# Refining a nanobody against a PqqD family protein

The starting design was a 126-residue nanobody (VHH), modelled against a PqqD family protein from Paenibacillus. All structures and outcomes described here were computed, and none was measured.

Target sequence: MLSNVVYSKNISWTLLSDSMFVFDEITNKMYLFKGLSRDFWLLIQNNSNISDVIKKLAETNNVEYTFMENKVVQITNKLVKKNLLIWS

Starting nanobody sequence: QVQLQESGGGLVQAGGSLRLSCAASGGTSGINLMAWFRQAPGKAREFAAGISVGSGSTDYEDSVKGRFTISRDNAKNTMYLQMNSLKPEDTAVYYCAANKIKHLLALSRERLYWYWGKGTQVTVSS

The predicted pose of the binder on its target:
């Protein structure tokens, strides 16, 4: 079972105000990330281990680990399915 | 793992100056943003000043603009906060923070800072 993720190739992003625009240079699709998805995307640069990022997000949002784990696992699975993240 | 150590806090009279230091050690390659946050008694922690390691761009909370100056010595992996014209409302615990997030221009987003010091107390008496 993989527990780490990295960004897919040919993905660029920029943060404008509170919204993050993620662009897939292969498919020419653009995605808008806000809130938790934005913070998750950015924080994996500090640590690619999902469990560690879940701990950080739970702490900063004052919620239980298992509550944040449920949210982050759903986000991760969606982003991997869209080929924006890769299990590593 | 990155470790951040603040120093330079203390007691100072209003109108005085202090210089805070934050030394970074342990796996500092890739640190992209550094900042000072402060927490006054009974209040939420708030952004005071930040600096981009690469570009040198800085940002300040409005209440400290013109009085505080953030800088960084890249050779020493040390960030500084020069605090002039101190006021009693500047009394707080000052925390050094850092992250390794590339392509982030916003310096004030507390939730994106991964590494934190233990803080140093600054007390400004009237």
């Amino acid at each position: 079972m993989l527990s780490n993720v990295v960004y897919s190739k040919n993905i660029s992003w920029t943060l404008l105000s509170d919204s993050m625009f993620v662009f897939d240079e292969i498919t020419n699709k653009m995605y808008l990330f806000k809130g938790l998805s934005r913070d998750f995307w950015l924080l994996i640069q500090n640590n690619s281990n999902i469990s560690d990022v879940i701990k950080k997000l739970a702490e900063t949002n004052n919620v239980e680990y298992t509550f944040m784990e449920n949210k982050v696992v759903q986000i991760t699975n969606k982003l991997v399915k869209k080929n924006l993240l890769i299990w590593s | 793992q990155v470790q951040l150590q603040e120093s330079g806090g203390g007691l100072v009279q209003a109108g005085g100056s202090l210089r805070l230091s934050c030394a970074a050690s342990g796996g500092t390659s890739g640190i992209n943003l550094m900042a000072w946050f402060r927490q006054a008694p009974g209040k939420a922690r708030e952004f005071a000043a930040g600096i981009s390691v690469g570009s040198g761009s800085t940002d300040y909370e409005d209440s400290v603009k013109g009085r505080f100056t953030i800088s960084r010595d890249n050779a020493k992996n040390t960030m500084y906060l020069q605090m002039n014209s101190l006021k009693p409302e500047d009394t707080a615990v000052y925390y050094c923070a850092a992250n390794k997030i590339k392509h982030l221009l916003a310096l004030s987003r507390e939730r994106l800072y991964w590494y934190w010091g233990k803080g140093t107390q600054v007390t400004v008496s009237s």

Numbering runs sequentially along each chain rather than by an antibody scheme. Residues numbered 99 and above are the nanobody's, and the lower numbers mentioned are the target's.

The nanobody met a largely helical surface through its CDR3 loop, where every change was made. Ile101, Leu112 and Trp114 lay against a patch around the target's Leu42, Leu43 and Val53. The backbones of Lys100, Lys102 and Tyr113 hydrogen-bonded to the target, while Arg109 and Arg111 formed salt bridges with its Asp18 and Asp39. Each variant was built on, and compared with, the best design so far, called the incumbent.

## 1. Leu112 to Ile

Leu112, which rested on the target's helical Asp39, Leu42 and Leu43, became Ile.

The variant was inferior by the score and had no reliable pose. Isoleucine is just as hydrophobic but branches next to the backbone, so shape probably mattered here.

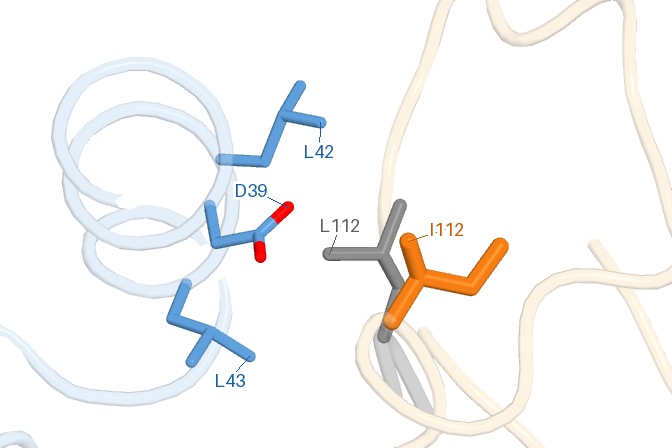
Leu112 to Ile beside Asp39, Leu42 and Leu43, with the old side chain gray, the new one orange and target residues blue. Dashes in these pictures mark polar contacts in a single prediction; the description keeps to bonds found in a majority of the models.

## 2. His103 to Phe and Leu112 to Val

His103, which grazed the target's Trp13, became Phe, and Leu112, on the helical patch, became Val.

The pair came out behind in the prediction, with its placement uncertain. Valine is short and shares isoleucine's early branch, but either change could have been responsible.

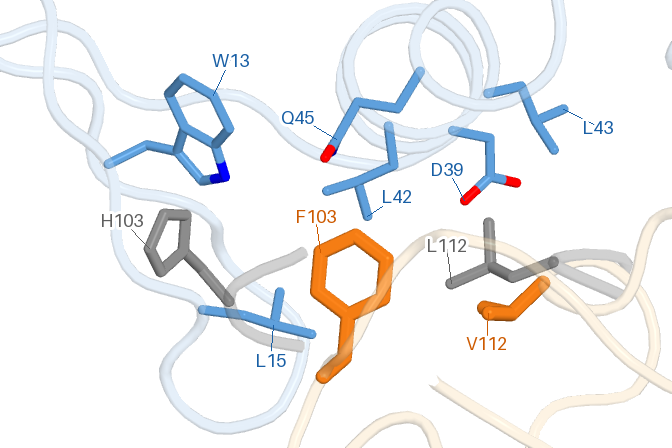
His103 to Phe and Leu112 to Val, overlaid on the earlier pose near target Trp13, Leu15, Leu42 and Leu43.

## 3. Trp114 to Tyr

Trp114 spread across the target's Leu43, Asn46, Asn47, Asp52, Val53 and Lys56. It was changed to Tyr.

By the score this was inferior, and no dependable arrangement emerged. Tyrosine is also aromatic, but its single ring probably could not cover the same surface.

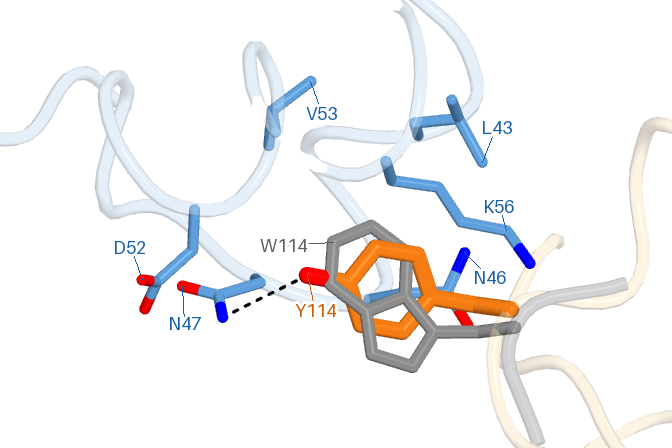
Trp114 to Tyr among target Leu43, Asn46, Asn47, Asp52, Val53 and Lys56.

## 4. Ile101 to Phe

Phe replaced Ile101, which lay against the target's Leu42 and Gln45.

The prediction put the variant behind and left its position in doubt. A rigid ring may have been too bulky for a site where the neighbouring backbone bonded directly to the target.

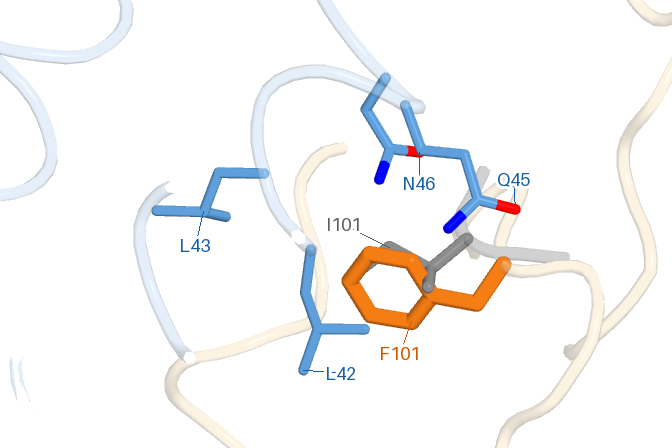
Ile101 to Phe near target Leu42, Leu43, Gln45 and Asn46.

## 5. Leu112 to His

Leu112, still against the target's Asp39, Leu42 and Leu43, was changed to His.

This variant was inferior by the score, without a trustworthy pose. A small polar ring was probably a poor partner for the target's leucines.

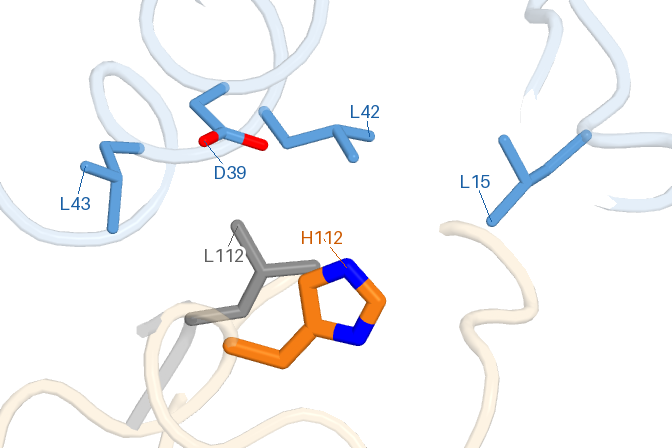
Leu112 to His, superimposed on the earlier pose with target Leu15, Asp39, Leu42 and Leu43.

## 6. Trp114 to Asn

Asn took the place of Trp114, whose rings spanned the target from Leu43 to Lys56.

It came out behind, and the complex could not be modelled with confidence. A short amide offers little nonpolar surface and would likely have left Leu43 and Val53 uncovered.

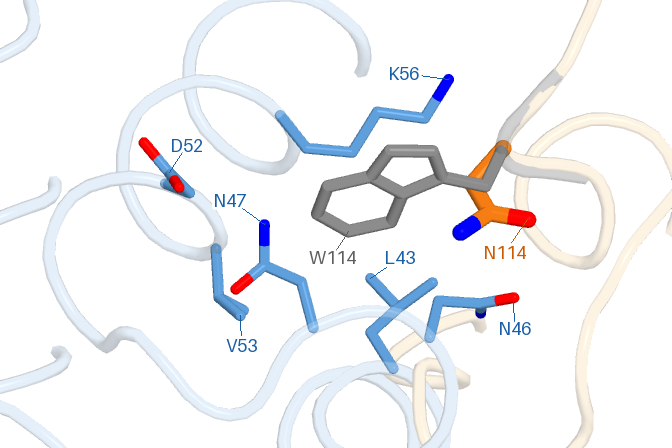
Trp114 to Asn, overlaid on the earlier pose near target Leu43, Asn46, Val53 and Lys56.

## 7. Ala106 to Gly and Tyr113 to Phe

Ala106, which had no consistent target contact, became Gly. Tyr113, whose backbone hydrogen-bonded to the target's Lys56, became Phe.

The combination was inferior by the score and found no convincing pose. The contacts did not explain this, since Phe could in principle make the same backbone bond.

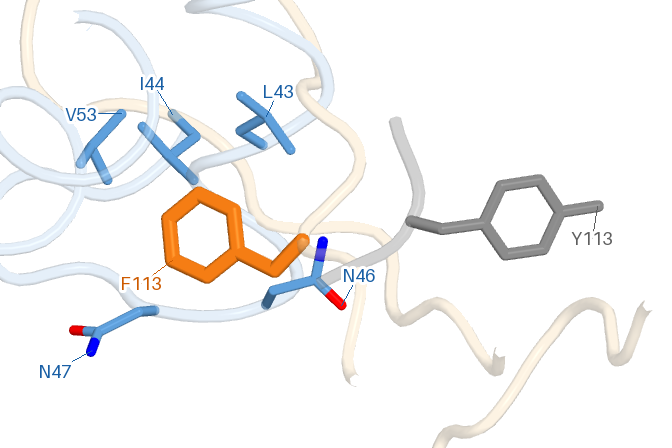
Tyr113 to Phe, placed on the earlier pose with target Leu43, Ile44, Asn46, Asn47 and Val53.

## 8. Lys100 to Asp and Trp114 to Met

Lys100, bonded through its backbone to the target's Asn46, became Asp. Trp114, on the patch around Leu43 and Val53, became Met.

Together they came out behind in the prediction, with no secure placement. Losing the broad tryptophan surface was a plausible cause, though the charge reversal may also have contributed.

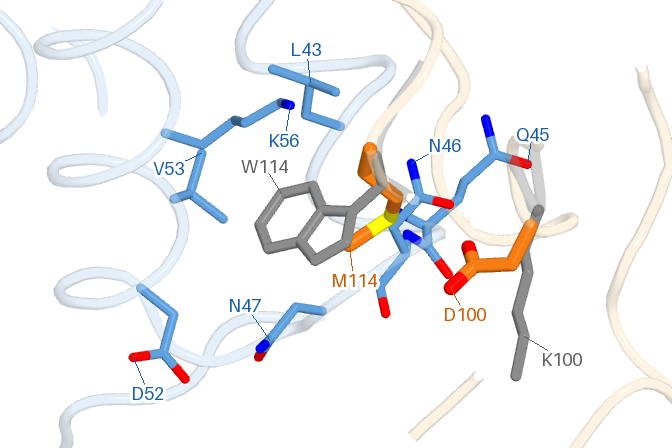
Lys100 to Asp and Trp114 to Met, superimposed on the earlier pose near target Leu43, Gln45, Asn46 and Val53.

## 9. Leu105 to Gly and Arg109 to Leu

Leu105, which made no lasting target contact, became Gly, and Arg109 became Leu. The arginine had bonded to the backbone of the target's Ser17 and paired with Asp18, while sitting near the like-charged Arg38.

The variant was far superior by the score and became the incumbent. Gly105 brushed the target's Leu15, and Leu109 had no stable contact. Elsewhere, His103 settled against Leu15 and Arg111 against Asp39. Glycine may have let the loop relax, or removing the arginine may have eased repulsion; this variant could not separate the two.

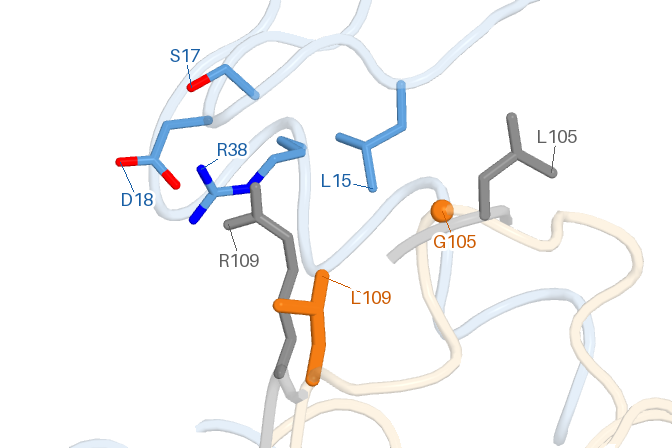
Leu105 to Gly and Arg109 to Leu beside target Leu15, Ser17, Asp18 and Arg38.

## 10. Ile101 to Thr

Ile101, in contact with the target's Leu42 and Gln45, was changed to Thr.

The variant came out far behind in the prediction. Thr101 still touched Leu42 and hydrogen-bonded to its backbone, but no longer lay against Gln45, and Lys102 lost its backbone bond to that residue. The new polar bond apparently could not replace isoleucine's hydrophobic fit.

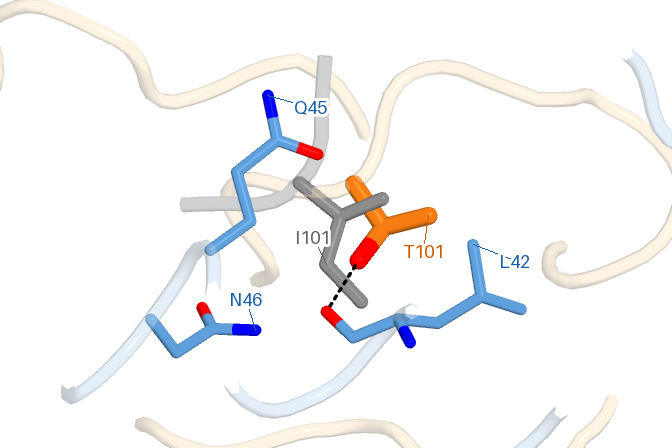
Ile101 to Thr next to target Leu42, Gln45 and Asn46.

## 11. Asn99 to Thr and Leu109 to Arg

Asn99, in slight contact with the target's Asn46, became Thr. Leu109, which had no regular partner, returned to Arg.

This pair was superior by the score, and both changes were carried forward with Gly105. Thr99 hydrogen-bonded to Asn46, and Ile101 also reached the target's Leu43. Arg109 regained its bonds to Ser17 and Asp18, again near Arg38. Either set of polar contacts could have helped.

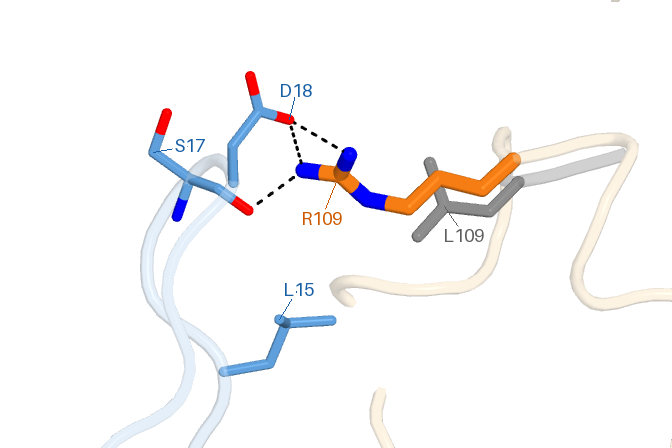
Leu109 to Arg with target Leu15, Ser17 and Asp18.

## 12. Arg109 to Leu

Arg109, bonded to the target's loop residues Ser17 and Asp18, was now changed to Leu on its own.

The prediction placed it behind the incumbent. Leu109 again found no partner, His103 lost a hydrogen bond to the backbone of the target's Trp13, and Leu112 left Leu42. In this background, arginine's bonds apparently outweighed any repulsion from Arg38. That suggested Gly105 had driven the gain in variant 9, although it was never tested alone.

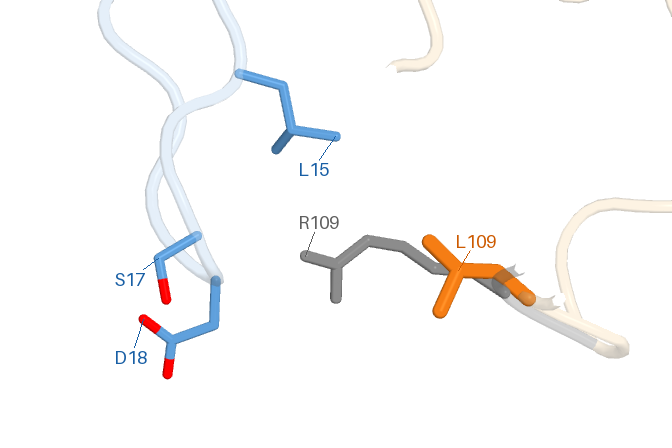
Arg109 to Leu with target Leu15, Ser17 and Asp18.

## 13. Lys100 to Asn and Leu112 to Tyr

Lys100, which lay against the target's Asn46 and bonded to it through the backbone, became Asn. Leu112, on Asp39, Leu42 and Leu43, became Tyr.

The variant was about level by the score, so the incumbent stayed. Asn100 kept the Asn46 contacts, touched Gln45 and hydrogen-bonded to its backbone. Tyr112 gave up Leu43 but stayed on Asp39 and Leu42, and hydrogen-bonded to Arg38 and Asp39. Tyrosine's reach may have offered what histidine's could not, though one change could have masked the other's cost.

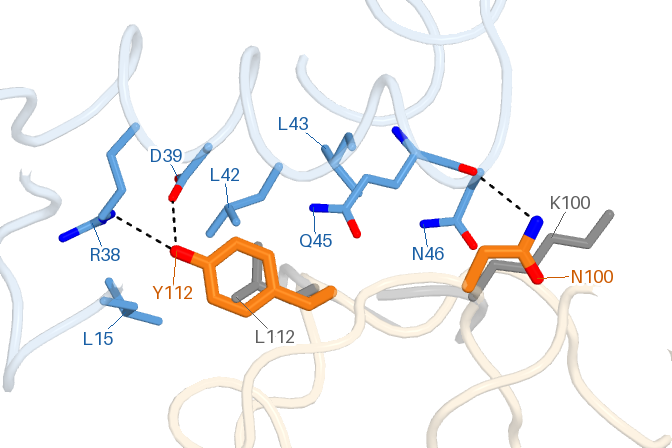
Lys100 to Asn and Leu112 to Tyr near target Arg38, Asp39, Leu42, Gln45 and Asn46.

## 14. Lys102 to Val

Val replaced Lys102, whose backbone hydrogen-bonded to the target's Gln45.

The result was inferior by the score. That bond survived, but His103 lost its bond to the target's Trp13, and Leu112 its contact with Leu42. Valine's branch beside the backbone may have altered the loop's shape.

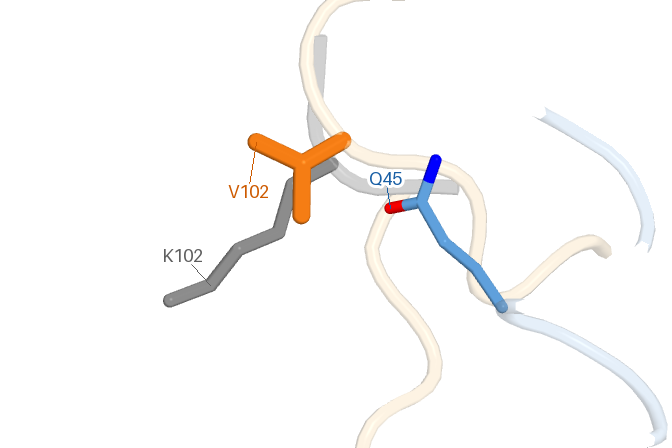
Lys102 to Val beside target Gln45.

## 15. His103 to Ser

His103 lay against Trp13 and Thr14 in the target's strand region and hydrogen-bonded to the Trp13 backbone. It was changed to Ser.

The variant came out ahead in the prediction and took over as incumbent. Ser103 gave up those contacts and rested on the target's Leu15. A small side chain may have seated the loop more comfortably, but the contacts alone did not explain the gain. They did suggest that losing the Trp13 bond was not in itself what hurt variants 12 and 14.

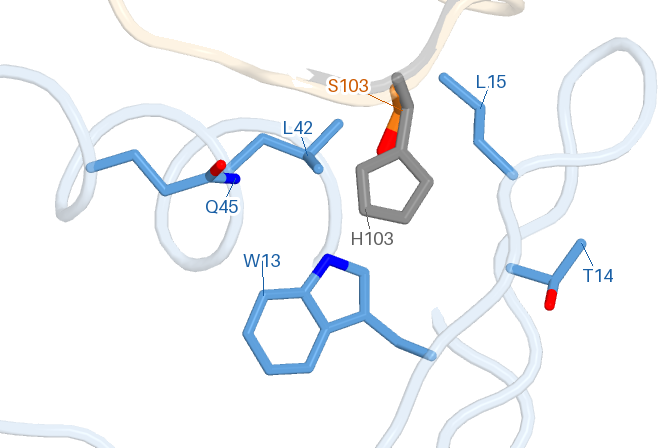
His103 to Ser near target Trp13, Thr14 and Leu15.

## 16. Leu112 to Val

Leu112, now touching the target's Asp39 and Leu43, became Val with no accompanying change.

The variant was far inferior by the score and lacked a credible pose. As with isoleucine, branching next to the backbone probably suited the site poorly, and valine also has less reach.

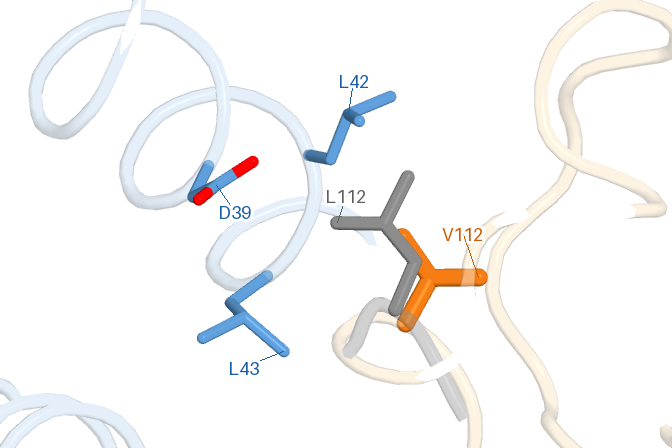
Leu112 to Val beside target Asp39, Leu42 and Leu43.

## 17. Lys100 to Thr

Lys100, with its side-on contact and backbone bond to the target's Asn46, was changed to Thr.

The prediction put this far behind, with the nanobody's placement unresolved. Asn had been tolerated here alongside Tyr112, so lost charge seemed an incomplete explanation. Threonine's early branch may have disturbed the backbone geometry.

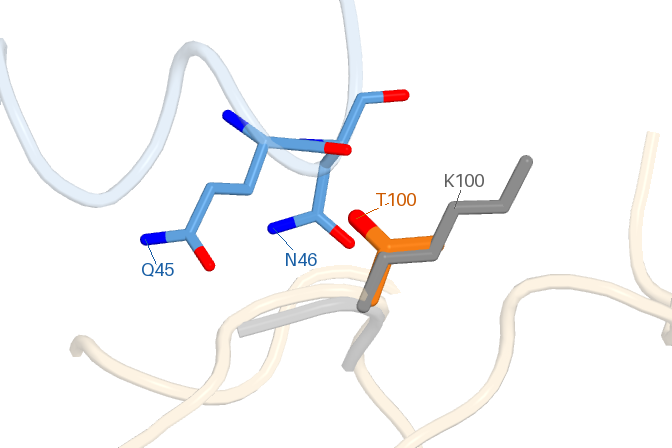
Lys100 to Thr, overlaid on the earlier pose with target Gln45 and Asn46.

## The final design

Variant 15 was the best overall, carrying Asn99 to Thr, His103 to Ser and Leu105 to Gly. It was far superior to the start by the score, and its interface was predicted with confidence.

Final nanobody sequence: QVQLQESGGGLVQAGGSLRLSCAASGGTSGINLMAWFRQAPGKAREFAAGISVGSGSTDYEDSVKGRFTISRDNAKNTMYLQMNSLKPEDTAVYYCAATKIKSLGALSRERLYWYWGKGTQVTVSS

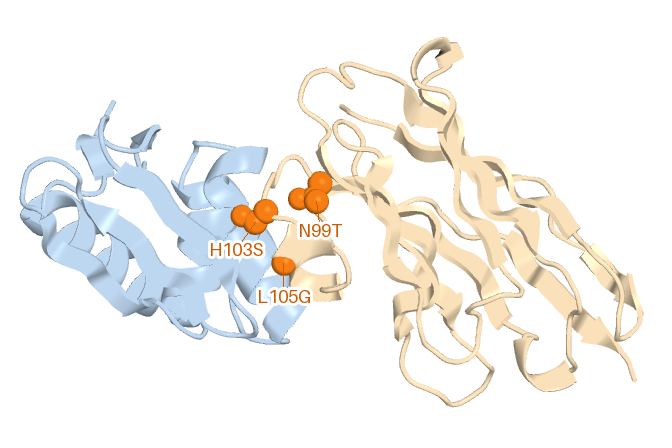
The whole final complex, with the target pale blue, the nanobody pale orange and the side chains that differ from the start as orange spheres.

## What this target wants

The predictions favor hydrophobic cover for the target's Leu42, Leu43 and Val53: a broad Trp at nanobody position 114, a compact Ile at 101 and Leu at 112. Tyr at 112 held level in combination with Asn100.

Around that core, they favor backbone bonds from Lys100, Lys102 and Tyr113 to the target's Asn46, Gln45 and Lys56, and Arg109 facing Asp18. Arg111, paired with Asp39, was never varied. Small residues appear to suit the stretch near the target's Leu15, with direct support for Ser103 and indirect support for Gly105. Thr99 added a bond to Asn46, but its own contribution was not isolated.

The predictions argue against shrinking Trp114, making position 101 aromatic or polar, or placing His at 112. They also disfavor the residues tried at 100, 102 and 112 that branch beside the backbone, namely Thr, Val and Ile.